The target was an AcrR-family DNA-binding transcriptional regulator from Enterobacteriaceae.

Target sequence: MAISDTNRLRPPMQRRGHLRVQKILDAAAEIISDISIEKLTIQEVAKRSGTAPGSLYHFFPDIESVKASLKHSFDNKISEMLGAIKNKHVEQDWYSLPAGDLINTIFQPYANFLIENKAYLPLLLRINPDFTQSEFLAFLIYILECRNRNVAKSEIIREANFLHSLAIGTLQQAFQRDNTLPYEFIPKILHALALYLESTEVQLVKSE

Starting antibody Fv, with each chain numbered sequentially: VH: EVTLKESGPALVKPTQTLTLTCTFSGFSANTFGFQVGWIRQPPGKALEWLANILREDVKIYNPSLKNRLTISKDTSKNQVVLTMTNMDPVDTATYYCARAQRGLFAVWGQGTMVTVSS VL: DIQMTQSPSSLSASVGDRVTITCLASEDIRHYLAWYQQKPGKAPKLLIYAARILDSGVPSRFSGSGSGTDYTLTISSLQPEDFATYYCQQGDDTPITFGGGTKVEIK

Backbone model:
């Protein structure tokens, strides 16, 4: 008799509430990605989600609570992405993979996430512009520590920020210009990151 | 191609200060993860690590020799300099500089023999 | 300080022999272990890093294994050019420390 909250039979009202919240968050993400984060208002989210403003206020007291919930949703997707990457590897891989393979292993999934979730960067840059709570950046810092023993932590952090900024800065600019540029730029970004990382490492590890 | 070459005196008298220069090429002191170290080897004996210097002038010394060692770099000349004070005959060794990465010494200089005697 | 105990200190072997050298760390070094070959009058040459990965150009008869505190260098079929002294080195923590060396001599 373990019916479960973990199972398929939820009360209809809770299911409709989840669906309504998701519609509201999807609308917010569309406004950010299609127009701009500056145009994100309760009235516009209500209009785009097909939700009366009064009903929207039942779920979200203000636009800041919509942004926070949307960020939480993105953070969960990033955690899932990183979990999938980590489950396919052992700790030794982070310090022994060739630079090209490493870049493809971690930056390709991140680029795919950014393409699929175009509202993420504008939202994150508004809320946490220095990326201090970025789980992706924290993982990149950890990887660089594995590959660079006895290097100062501050130097590692600056390098991780450079790699991250090169990727997201280039991609963000592409998003602003053209719907097709992000797809063209991703392979070039990954290639540039790989070459850069190779140039900083001893020739102990080769791409095969 | 990464290379390193040690230079300095072949003979030093007891109590004098030894100064060794490592001149390197094929990489820059401004490169991420830059690290150069010094290792010595007394005749017929094992390798002993002395010091490393990092990109941001972070310096790491063997604790047993820390009071006698100073390491520095000149980025514009691609040089790392080690000084060791109060030399003694037991410090007679071949001294190597090497590029360090990933906790190891990937490329070594040919070494320079330093004899300490009266 | 992490102490590296290398054994044997010397061995005699013939061309074609399988040679095994052991390196024990006083604490877990998480695969941050390198092996070096040194011939008389020459600088050490990196053979293996990350306990198991051959450096570029190193013959496949060399292999490394181990984890935690116990590490091994194996030469599967000794060649004339392999008569040298071998050193292990941990890079997990400072001070950086080397094993005492293993001299491999012609029998």
């Amino acid at each position: 008799m373990a019916i479960s909250d973990t199972n398929r039979l939820r009360p209809p009202m809770q299911r409709r509430g989840h669906l309504r919240v998701q519609k509201i968050l999807d609308a917010a993400a569309e406004i950010i990605s299609d127009i701009s984060i500056e145009k994100l208002t309760i009235q516009e989210v209500a209009k785009r989600s097909g939700t009366a403003p009064g009903s929207l206020y039942h779920f979200f007291p203000d636009i800041e609570s919509v942004k926070a919930s949307l960020k939480h949703s993105f953070d969960n997707k990033i955690s899932e992405m990183l979990g999938a990457i980590k489950n396919k590897h052992v700790e030794q891989d982070w310090y022994s993979l060739p630079a090209g393979d490493l870049i493809n292993t971690i930056f390709q999934p991140y680029a795919n996430f950014l393409i699929e979730n175009k509202a993420y960067l504008p939202l994150l840059l508004r809320i946490n512009p220095d990326f201090t709570q970025s789980e992706f950046l924290a993982f990149l810092i950890y990887i660089l520590e594995c590959r660079n023993r006895n290097v100062a932590k501050s130097e590692i952090i600056r390098e991780a920020n450079f790699l991250h900024s090169l990727a997201i800065g280039t991609l963000q600019q592409a998003f602003q210009r053209d719907n097709t540029l992000p797809y063209e730029f991703i392979p070039k970004i990954l290639h540039a990151l790989a070459l850069y990382l190779e140039s900083t490492e001893v020739q102990l590890v080769k791409s095969e | 191609e990464v290379t390193l070459k040690e230079s300095g005196p072949a003979l030093v008298k007891p109590t004098q200060t030894l100064t060794l220069t490592c001149t390197f090429s094929g990489f820059s002191a401004n490169t991420f993860g830059f690290q150069v170290g010094w290792i010595r080897q007394p005749p017929g004996k094992a390798l002993e690590w002395l010091a490393n210097i990092l990109r941001e002038d972070v310096k790491i010394y063997n604790p047993s020799l820390k009071n006698r060692l100073t390491i520095s770099k000149d980025t514009s000349k691609n040089q790392v300099v080690l000084t060791m004070t109060n030399m003694d005959p037991v410090d007679t060794a071949t001294y190597y500089c090497a590029r360090a990465q990933r906790g190891l010494f990937a490329v070594w200089g040919q070494g320079t023999m330093v004899t300490v005697s009266s | 300080d992490i102490q590296m105990t290398q054994s044997p200190s010397s061995l005699s072997a013939s061309v074609g022999d399988r040679v095994t050298i052991t390196c024990l760390a006083s604490e877990d070094i998480r695969h941050y272990l390198a092996w070096y070959q040194q011939k008389p009058g020459k600088a050490p040459k990196l053979l293996i890093y990350a306990a198991r990965i051959l450096d570029s150009g190193v013959p496949s008869r060399f292999s490394g294994s181990g984890s935690g505190t116990d590490y091994t260098l194996t030469i599967s079929s000794l060649q004339p050019e392999d008569f040298a002294t071998y050193y292990c080195q941990q890079g997990d923590d400072t001070p950086i420390t080397f094993g005492g060396g293993t001299k491999v001599e012609i029998k």

Nothing was measured at the bench; all structures and effects on binding are a model's predictions.

## Step 1: VL Asp92Arg

VL Asp92, in CDR-L3, held target Arg149 through both a salt bridge and a backbone hydrogen bond. According to the prediction, the Asp92Arg variant bound far worse than the starting sequence, which remained the parent. The variant could not be placed reliably on the target, so there were no new contacts to inspect. Charge reversal beside Arg149 may have unsettled this particular complex, but that is only a guess.

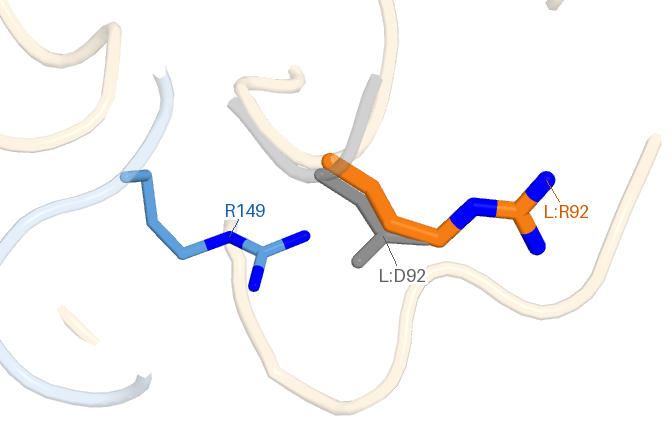
VL Asp92Arg laid onto the parent's pose beside target Arg149, with the old side chain gray, the new one orange and the target blue. Dashes in these pictures mark polar contacts in a single prediction; the description keeps to bonds found in a majority of the models.

## Step 2: VL Asp55Leu

VL Asp55, in CDR-L2, only grazed target Gln203 and Leu204. The predicted outcome of Asp55Leu was a gain in binding, and the variant became the parent sequence. The leucine brushed target Leu204 and Val205. Elsewhere, VH Arg102 settled against target Tyr95, while hydrogen bonds from VH Gln101 to target Thr200 and from VL Arg30 to target Tyr95 disappeared. With so little direct contact, the benefit probably came from removing a charge beside a hydrophobic stretch.

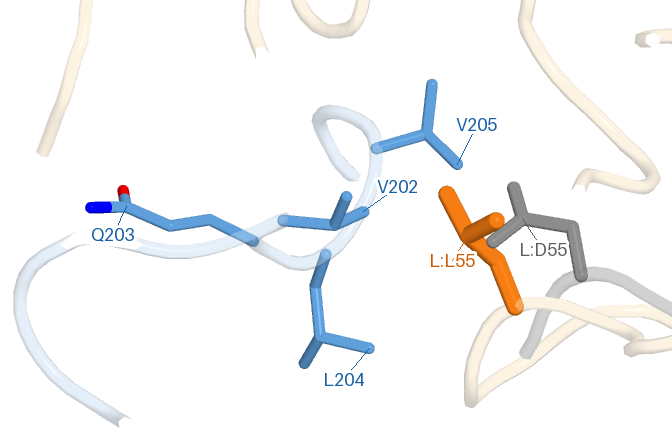
VL Asp55Leu with target Val202, Gln203, Leu204 and Val205.

## Step 3: VL Leu55Gln

The new VL Leu55, in light contact with target Leu204 and Val205, was changed to glutamine. Adding Leu55Gln was expected to leave binding about the same, and leucine stayed. Glutamine just reached Leu204, and the surrounding contact changes of step 2 were reversed. That a neutral polar residue did as well as leucine suggests that losing the carboxylate had mattered more than gaining hydrophobic surface.

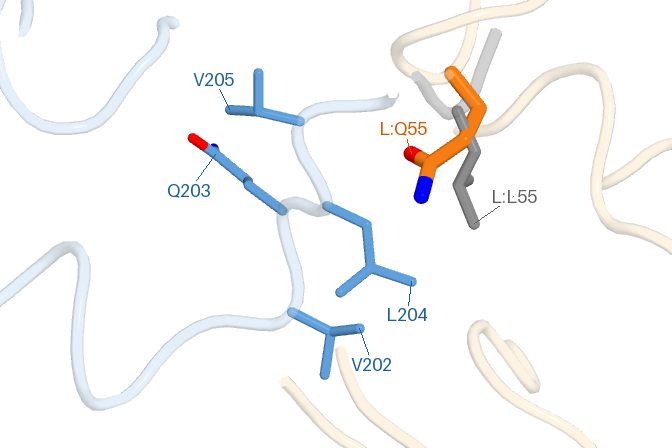
VL Leu55Gln with target Val202, Gln203, Leu204 and Val205.

## Step 4: VH Val58Lys

VH Val58, in CDR-H2, had no consistent contact with the target. In the model, the Val58Lys variant bound better than the parent sequence and replaced it. The lysine donated a hydrogen bond to the backbone of target Asn150, and VH Leu54 also closed against that asparagine, although VL Ile53 left target Ser96. The longer side chain, with a donor at its tip, likely helped by reaching a carbonyl that valine could not use.

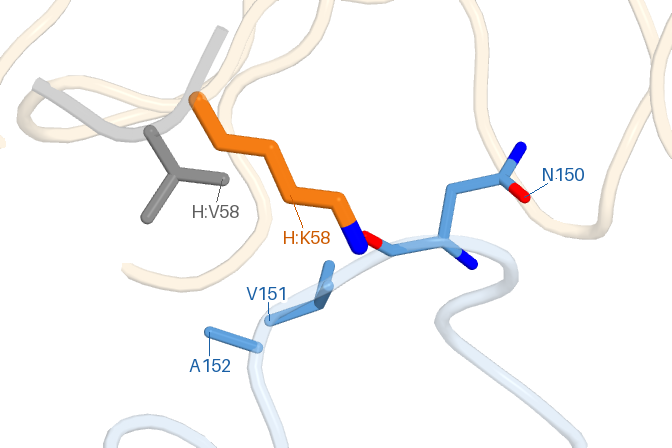
VH Val58Lys with target Asn150, Val151 and Ala152.

## Step 5: VL Leu55Val

In this parent, VL Leu55 rested against target Leu204. The computed result of Leu55Val was a gain in binding, and the mutation was carried forward with VH Lys58. Valine itself only skimmed target Leu204 and Val205, but its neighbours did more. VL Leu46 packed against Leu204, VL Ser56 hydrogen-bonded to that residue's backbone, and VL Arg52 formed a salt bridge with target Asp93. The shorter side chain may have let the whole loop sit closer.

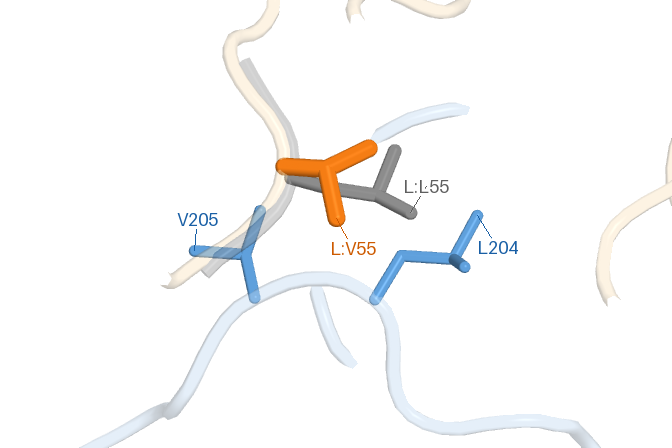
VL Leu55Val with target Leu204 and Val205.

## Step 6: VH Ile60Leu

VH Ile60, in CDR-H2, lay against target Asn150. Introducing Ile60Leu was predicted to make no real difference to binding, so isoleucine was kept. Leucine made the same contact, while target Tyr95 gained packing from VH Arg102 and lost a hydrogen bond to VL Arg30. Either branching pattern apparently covered Asn150 adequately.

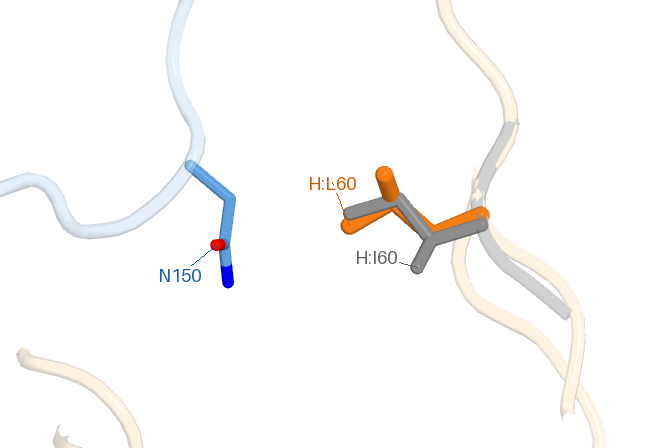
VH Ile60Leu with target Asn150.

## Step 7: VL Tyr32Val

VL Tyr32, in CDR-L1, packed against target Tyr95 and Arg149 and hydrogen-bonded to the backbone of target Cys146. The Tyr32Val variant was predicted to bind worse than the parent sequence and was dropped. Valine kept only the Tyr95 contact. VH Arg102 gained contacts, but VH Arg99 lost target Thr200 and Val202. Tyrosine probably suited this site because its ring and hydroxyl could span two separate segments of the target.

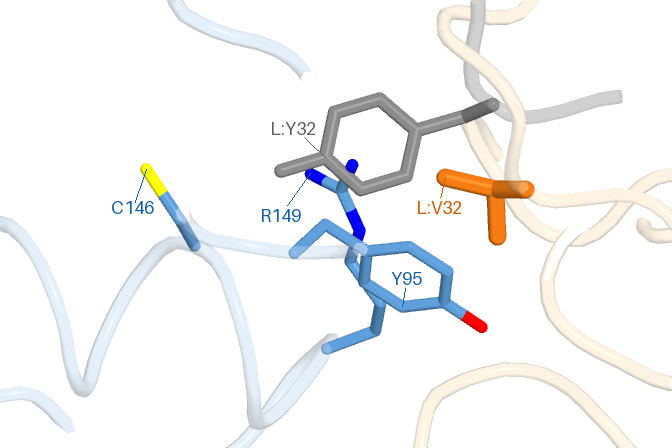
VL Tyr32Val with target Tyr95, Cys146 and Arg149.

## Step 8: VL Asp92Arg

Asp92Arg was tried again, now alongside VH Lys58 and VL Val55. VL Asp92 still made its salt bridge and backbone hydrogen bond to target Arg149. The modelled outcome was no real change in binding, and aspartate stayed. Arginine gave up the salt bridge but kept the backbone bond, and VL Arg30 paired with target Glu91. The contrast with step 1 suggests that an interface better anchored elsewhere could absorb the charge reversal.

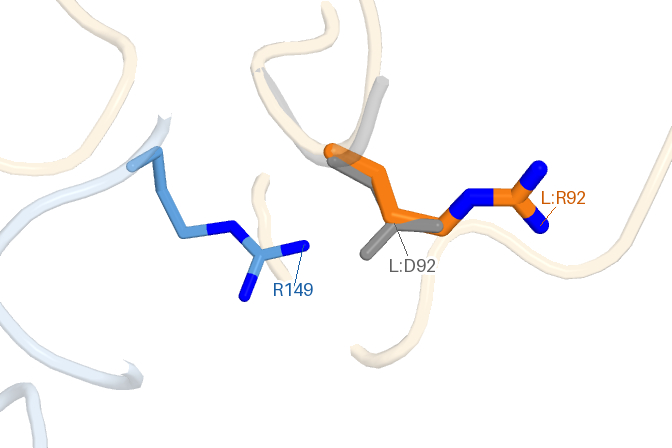
VL Asp92Arg with target Arg149.

## Step 9: VH Gln101Arg

VH Gln101, in CDR-H3, hydrogen-bonded to the backbone of target Thr200 and Val202 and lay against Glu201 between them. Adding Gln101Arg was expected to make binding far weaker, and the parent sequence stood. Arginine held on to Thr200 alone. VH Thr31 and Arg99 both lost that residue and VH Gln35 lost target Arg149, although VH Arg102 gained a bond to target Arg147. A compact amide seems to have fitted this backbone in a way the longer, charged group could not without disturbing its neighbours.

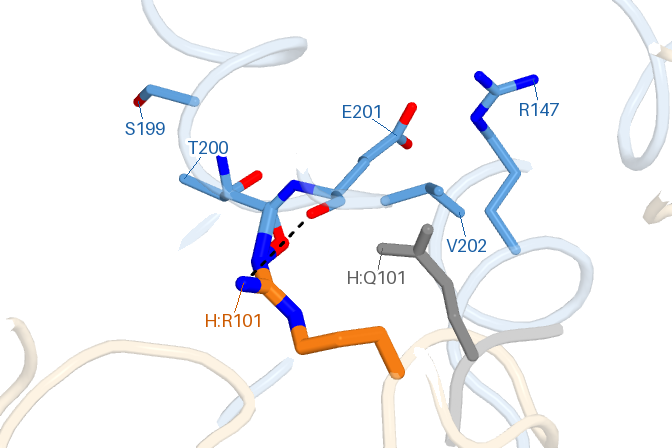
VH Gln101Arg with target Arg147, Ser199, Thr200, Glu201 and Val202.

## Step 10: VH Gly33Phe

VH Gly33, in CDR-H1, made a backbone hydrogen bond to target Glu155. According to the prediction, the Gly33Phe variant bound worse than the parent sequence, so glycine remained. The bond survived, and the new ring touched target Asn148, Val151, Glu155, Ile156 and Glu159. However, VH Phe32 lost Asn148 and Ile156, and VH Gln35 lost its bond to target Arg149. The two adjacent rings apparently competed for one patch, so the new packing came at the expense of the old.

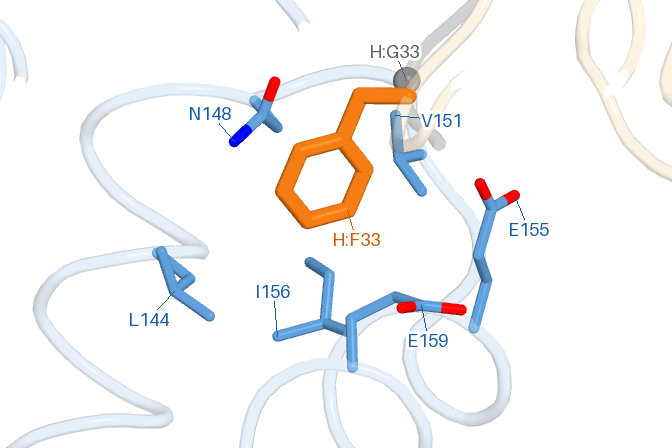
VH Gly33Phe with target Leu144, Asn148, Val151, Glu155, Ile156 and Glu159.

## Step 11: VH Phe32Ser

VH Phe32, in the same loop, sat among target Asn148, Glu155, Ile156, Glu159 and Thr200. The predicted outcome of Phe32Ser was a large loss of binding, and it was not kept. Serine hydrogen-bonded to Glu159 and still touched Thr200, but lost the rest. VH Gln35, Leu54 and Lys58 also lost contacts along target Arg149 and Asn150, despite VL gains at target Gln92 and Ser96. The ring likely seated this side of VH on the target, a job one polar contact could not take over.

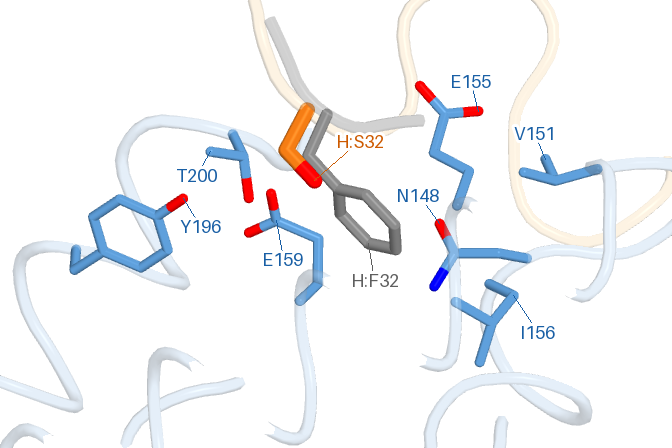
VH Phe32Ser with target Asn148, Val151, Glu155, Ile156, Glu159, Tyr196 and Thr200.

## Step 12: VL Ser56Gly

VL Ser56, in CDR-L2, bonded to the backbone of target Leu204 through both its main chain and its hydroxyl. Adding Ser56Gly was computed to leave binding essentially unchanged, and serine stayed. Glycine preserved the main-chain bond and nothing else shifted, so the hydroxyl seems to have contributed little.

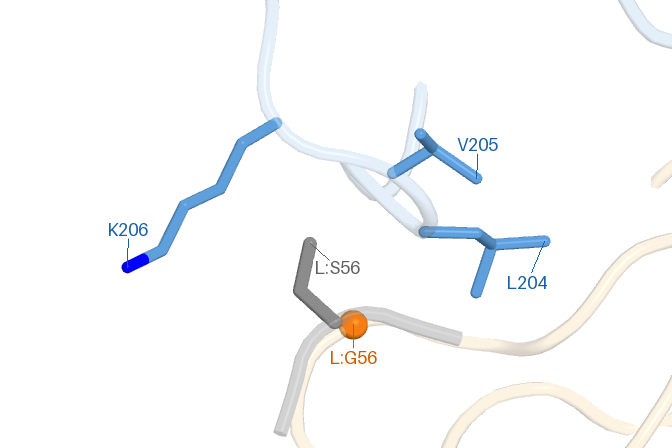
VL Ser56Gly with target Leu204, Val205 and Lys206.

## Step 13: VL Ser56Trp

The same serine, with its two bonds to target Leu204, was next replaced by tryptophan. In the model, the Ser56Trp variant bound much like the parent sequence and was not adopted. The main-chain bond persisted, though VL Tyr49 lost target Val205 and VL Arg52 lost target Asp93. With both the smallest and largest residues tolerated, this position probably worked through its backbone.

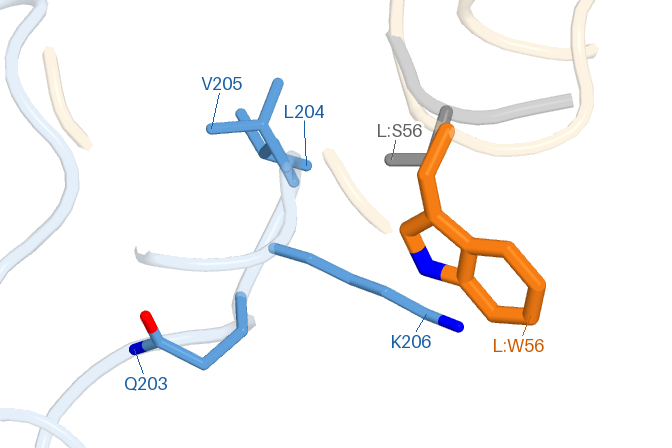
VL Ser56Trp with target Gln203, Leu204, Val205 and Lys206.

## Step 14: VL Thr94Asn

VL Thr94, in CDR-L3, made only glancing contact with target Asn150. The computed outcome of Thr94Asn was no appreciable change in binding, and threonine was retained. The new amide hydrogen-bonded to Asn150. Around target Gln92 and Tyr95, VL Arg30 and His31 lost hydrogen bonds while VL Ala50 and VH Arg102 gained them. These changes may have cancelled, and a new surface hydrogen bond often just replaces one to water.

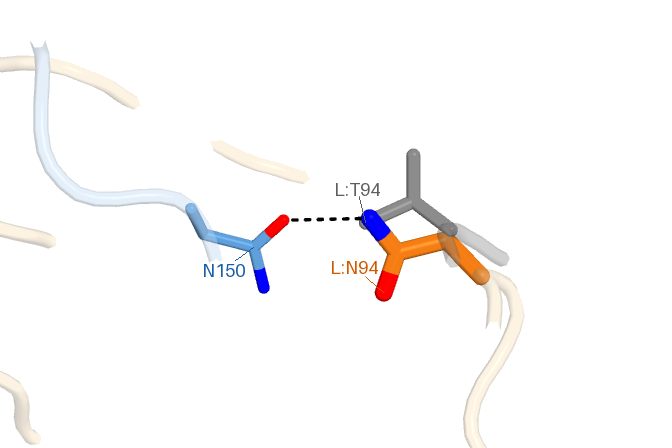
VL Thr94Asn with target Asn150.

## Step 15: VH Arg102Tyr

VH Arg102, in CDR-H3, formed a salt bridge with target Glu201, bonded to the backbone of target Tyr95 and lay against the like-charged target Arg147. Introducing Arg102Tyr was expected to make binding no different, and arginine stayed. Tyrosine hydrogen-bonded to Arg147 and Glu201 and packed against both, as well as target Leu204. Extra packing and relief of repulsion plausibly paid for the lost salt bridge and backbone bond.

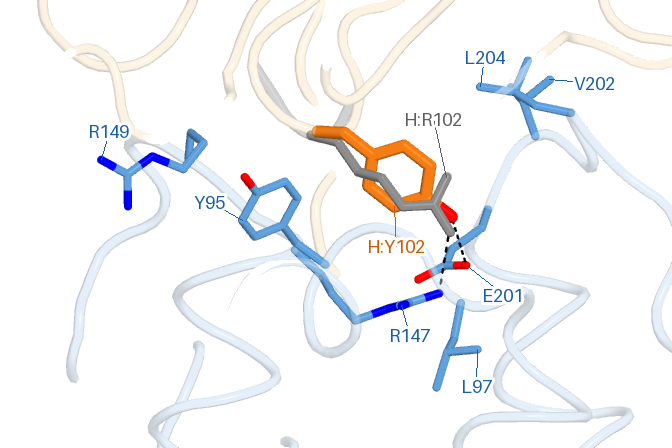
VH Arg102Tyr with target residues including Tyr95, Arg147, Glu201 and Leu204.

## Step 16: VH Gly103Asp

VH Gly103, also in CDR-H3, was just within reach of target Arg149. The Gly103Asp variant was predicted to bind about as well as the parent sequence, which was kept. Aspartate hydrogen-bonded to target Tyr95 and packed against it, but formed no salt bridge with Arg149. VH Gln35, VL Arg30 and VL His31 each lost a hydrogen bond, which probably offset the gain.

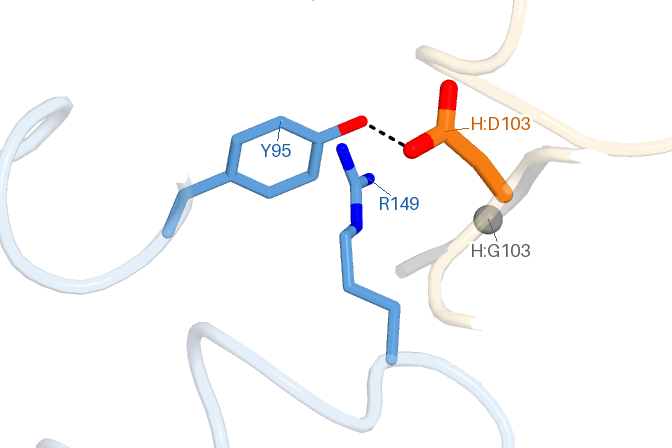
VH Gly103Asp with target Tyr95 and Arg149.

## Step 17: VL Arg30Lys

VL Arg30, in CDR-L1, bonded through its backbone to target Tyr95 and carried its charge near target Arg149. The modelled outcome of Arg30Lys was no real change in binding, and the mutation was left out. Lysine made no lasting contact, but VL Tyr32 gained a hydrogen bond to Arg149 and VH Arg102 packed against Tyr95. Whatever Arg30 contributed was apparently small or easily replaced.

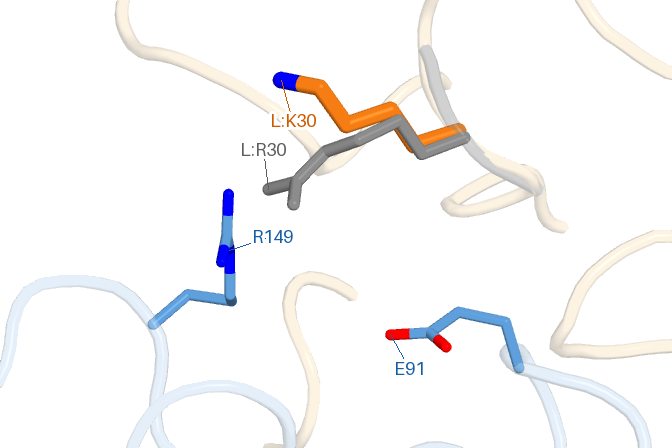
VL Arg30Lys with target Glu91 and Arg149.

## The final design

The best design carried VH Val58Lys and VL Asp55Val, the latter by way of leucine. It was predicted to bind far better than the starting Fv, and its interface was modelled with confidence.

Final sequence: VH: EVTLKESGPALVKPTQTLTLTCTFSGFSANTFGFQVGWIRQPPGKALEWLANILREDKKIYNPSLKNRLTISKDTSKNQVVLTMTNMDPVDTATYYCARAQRGLFAVWGQGTMVTVSS VL: DIQMTQSPSSLSASVGDRVTITCLASEDIRHYLAWYQQKPGKAPKLLIYAARILVSGVPSRFSGSGSGTDYTLTISSLQPEDFATYYCQQGDDTPITFGGGTKVEIK

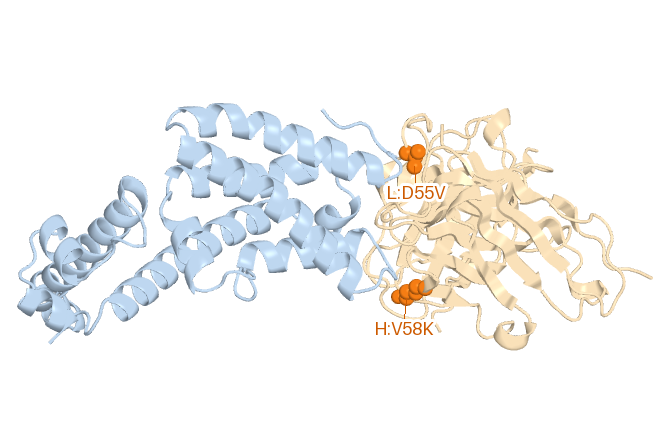
The final complex, with the target pale blue, the Fv pale orange and the side chains from VH Val58Lys and VL Asp55Val as orange spheres.

## What this target wants from a binder

The predictions favored an interface built on three side chains. VH Phe32 supplied an aromatic ring for the patch around target Asn148, Ile156 and Glu159. VH Gln101 offered a neutral amide to the backbone of target Thr200 and Val202. VL Tyr32 linked target Tyr95 with Cys146 and Arg149. Around these, the model preferred a long hydrogen-bond donor, lysine, at VH 58 to reach target Asn150, and a small uncharged residue, valine, at VL 55 beside target Leu204.

The predictions argued against shrinking either aromatic residue, putting arginine at VH 101, crowding VH Phe32 with a bulky residue at VH 33, or leaving aspartate at VL 55. Aspartate was the safer choice at VL 92, opposite target Arg149, since arginine was tolerated only in the improved parent. VH 60, 102 and 103 and VL 30, 56 and 94 accepted the substitutions tried with no predicted gain, even where the new side chain made extra contacts.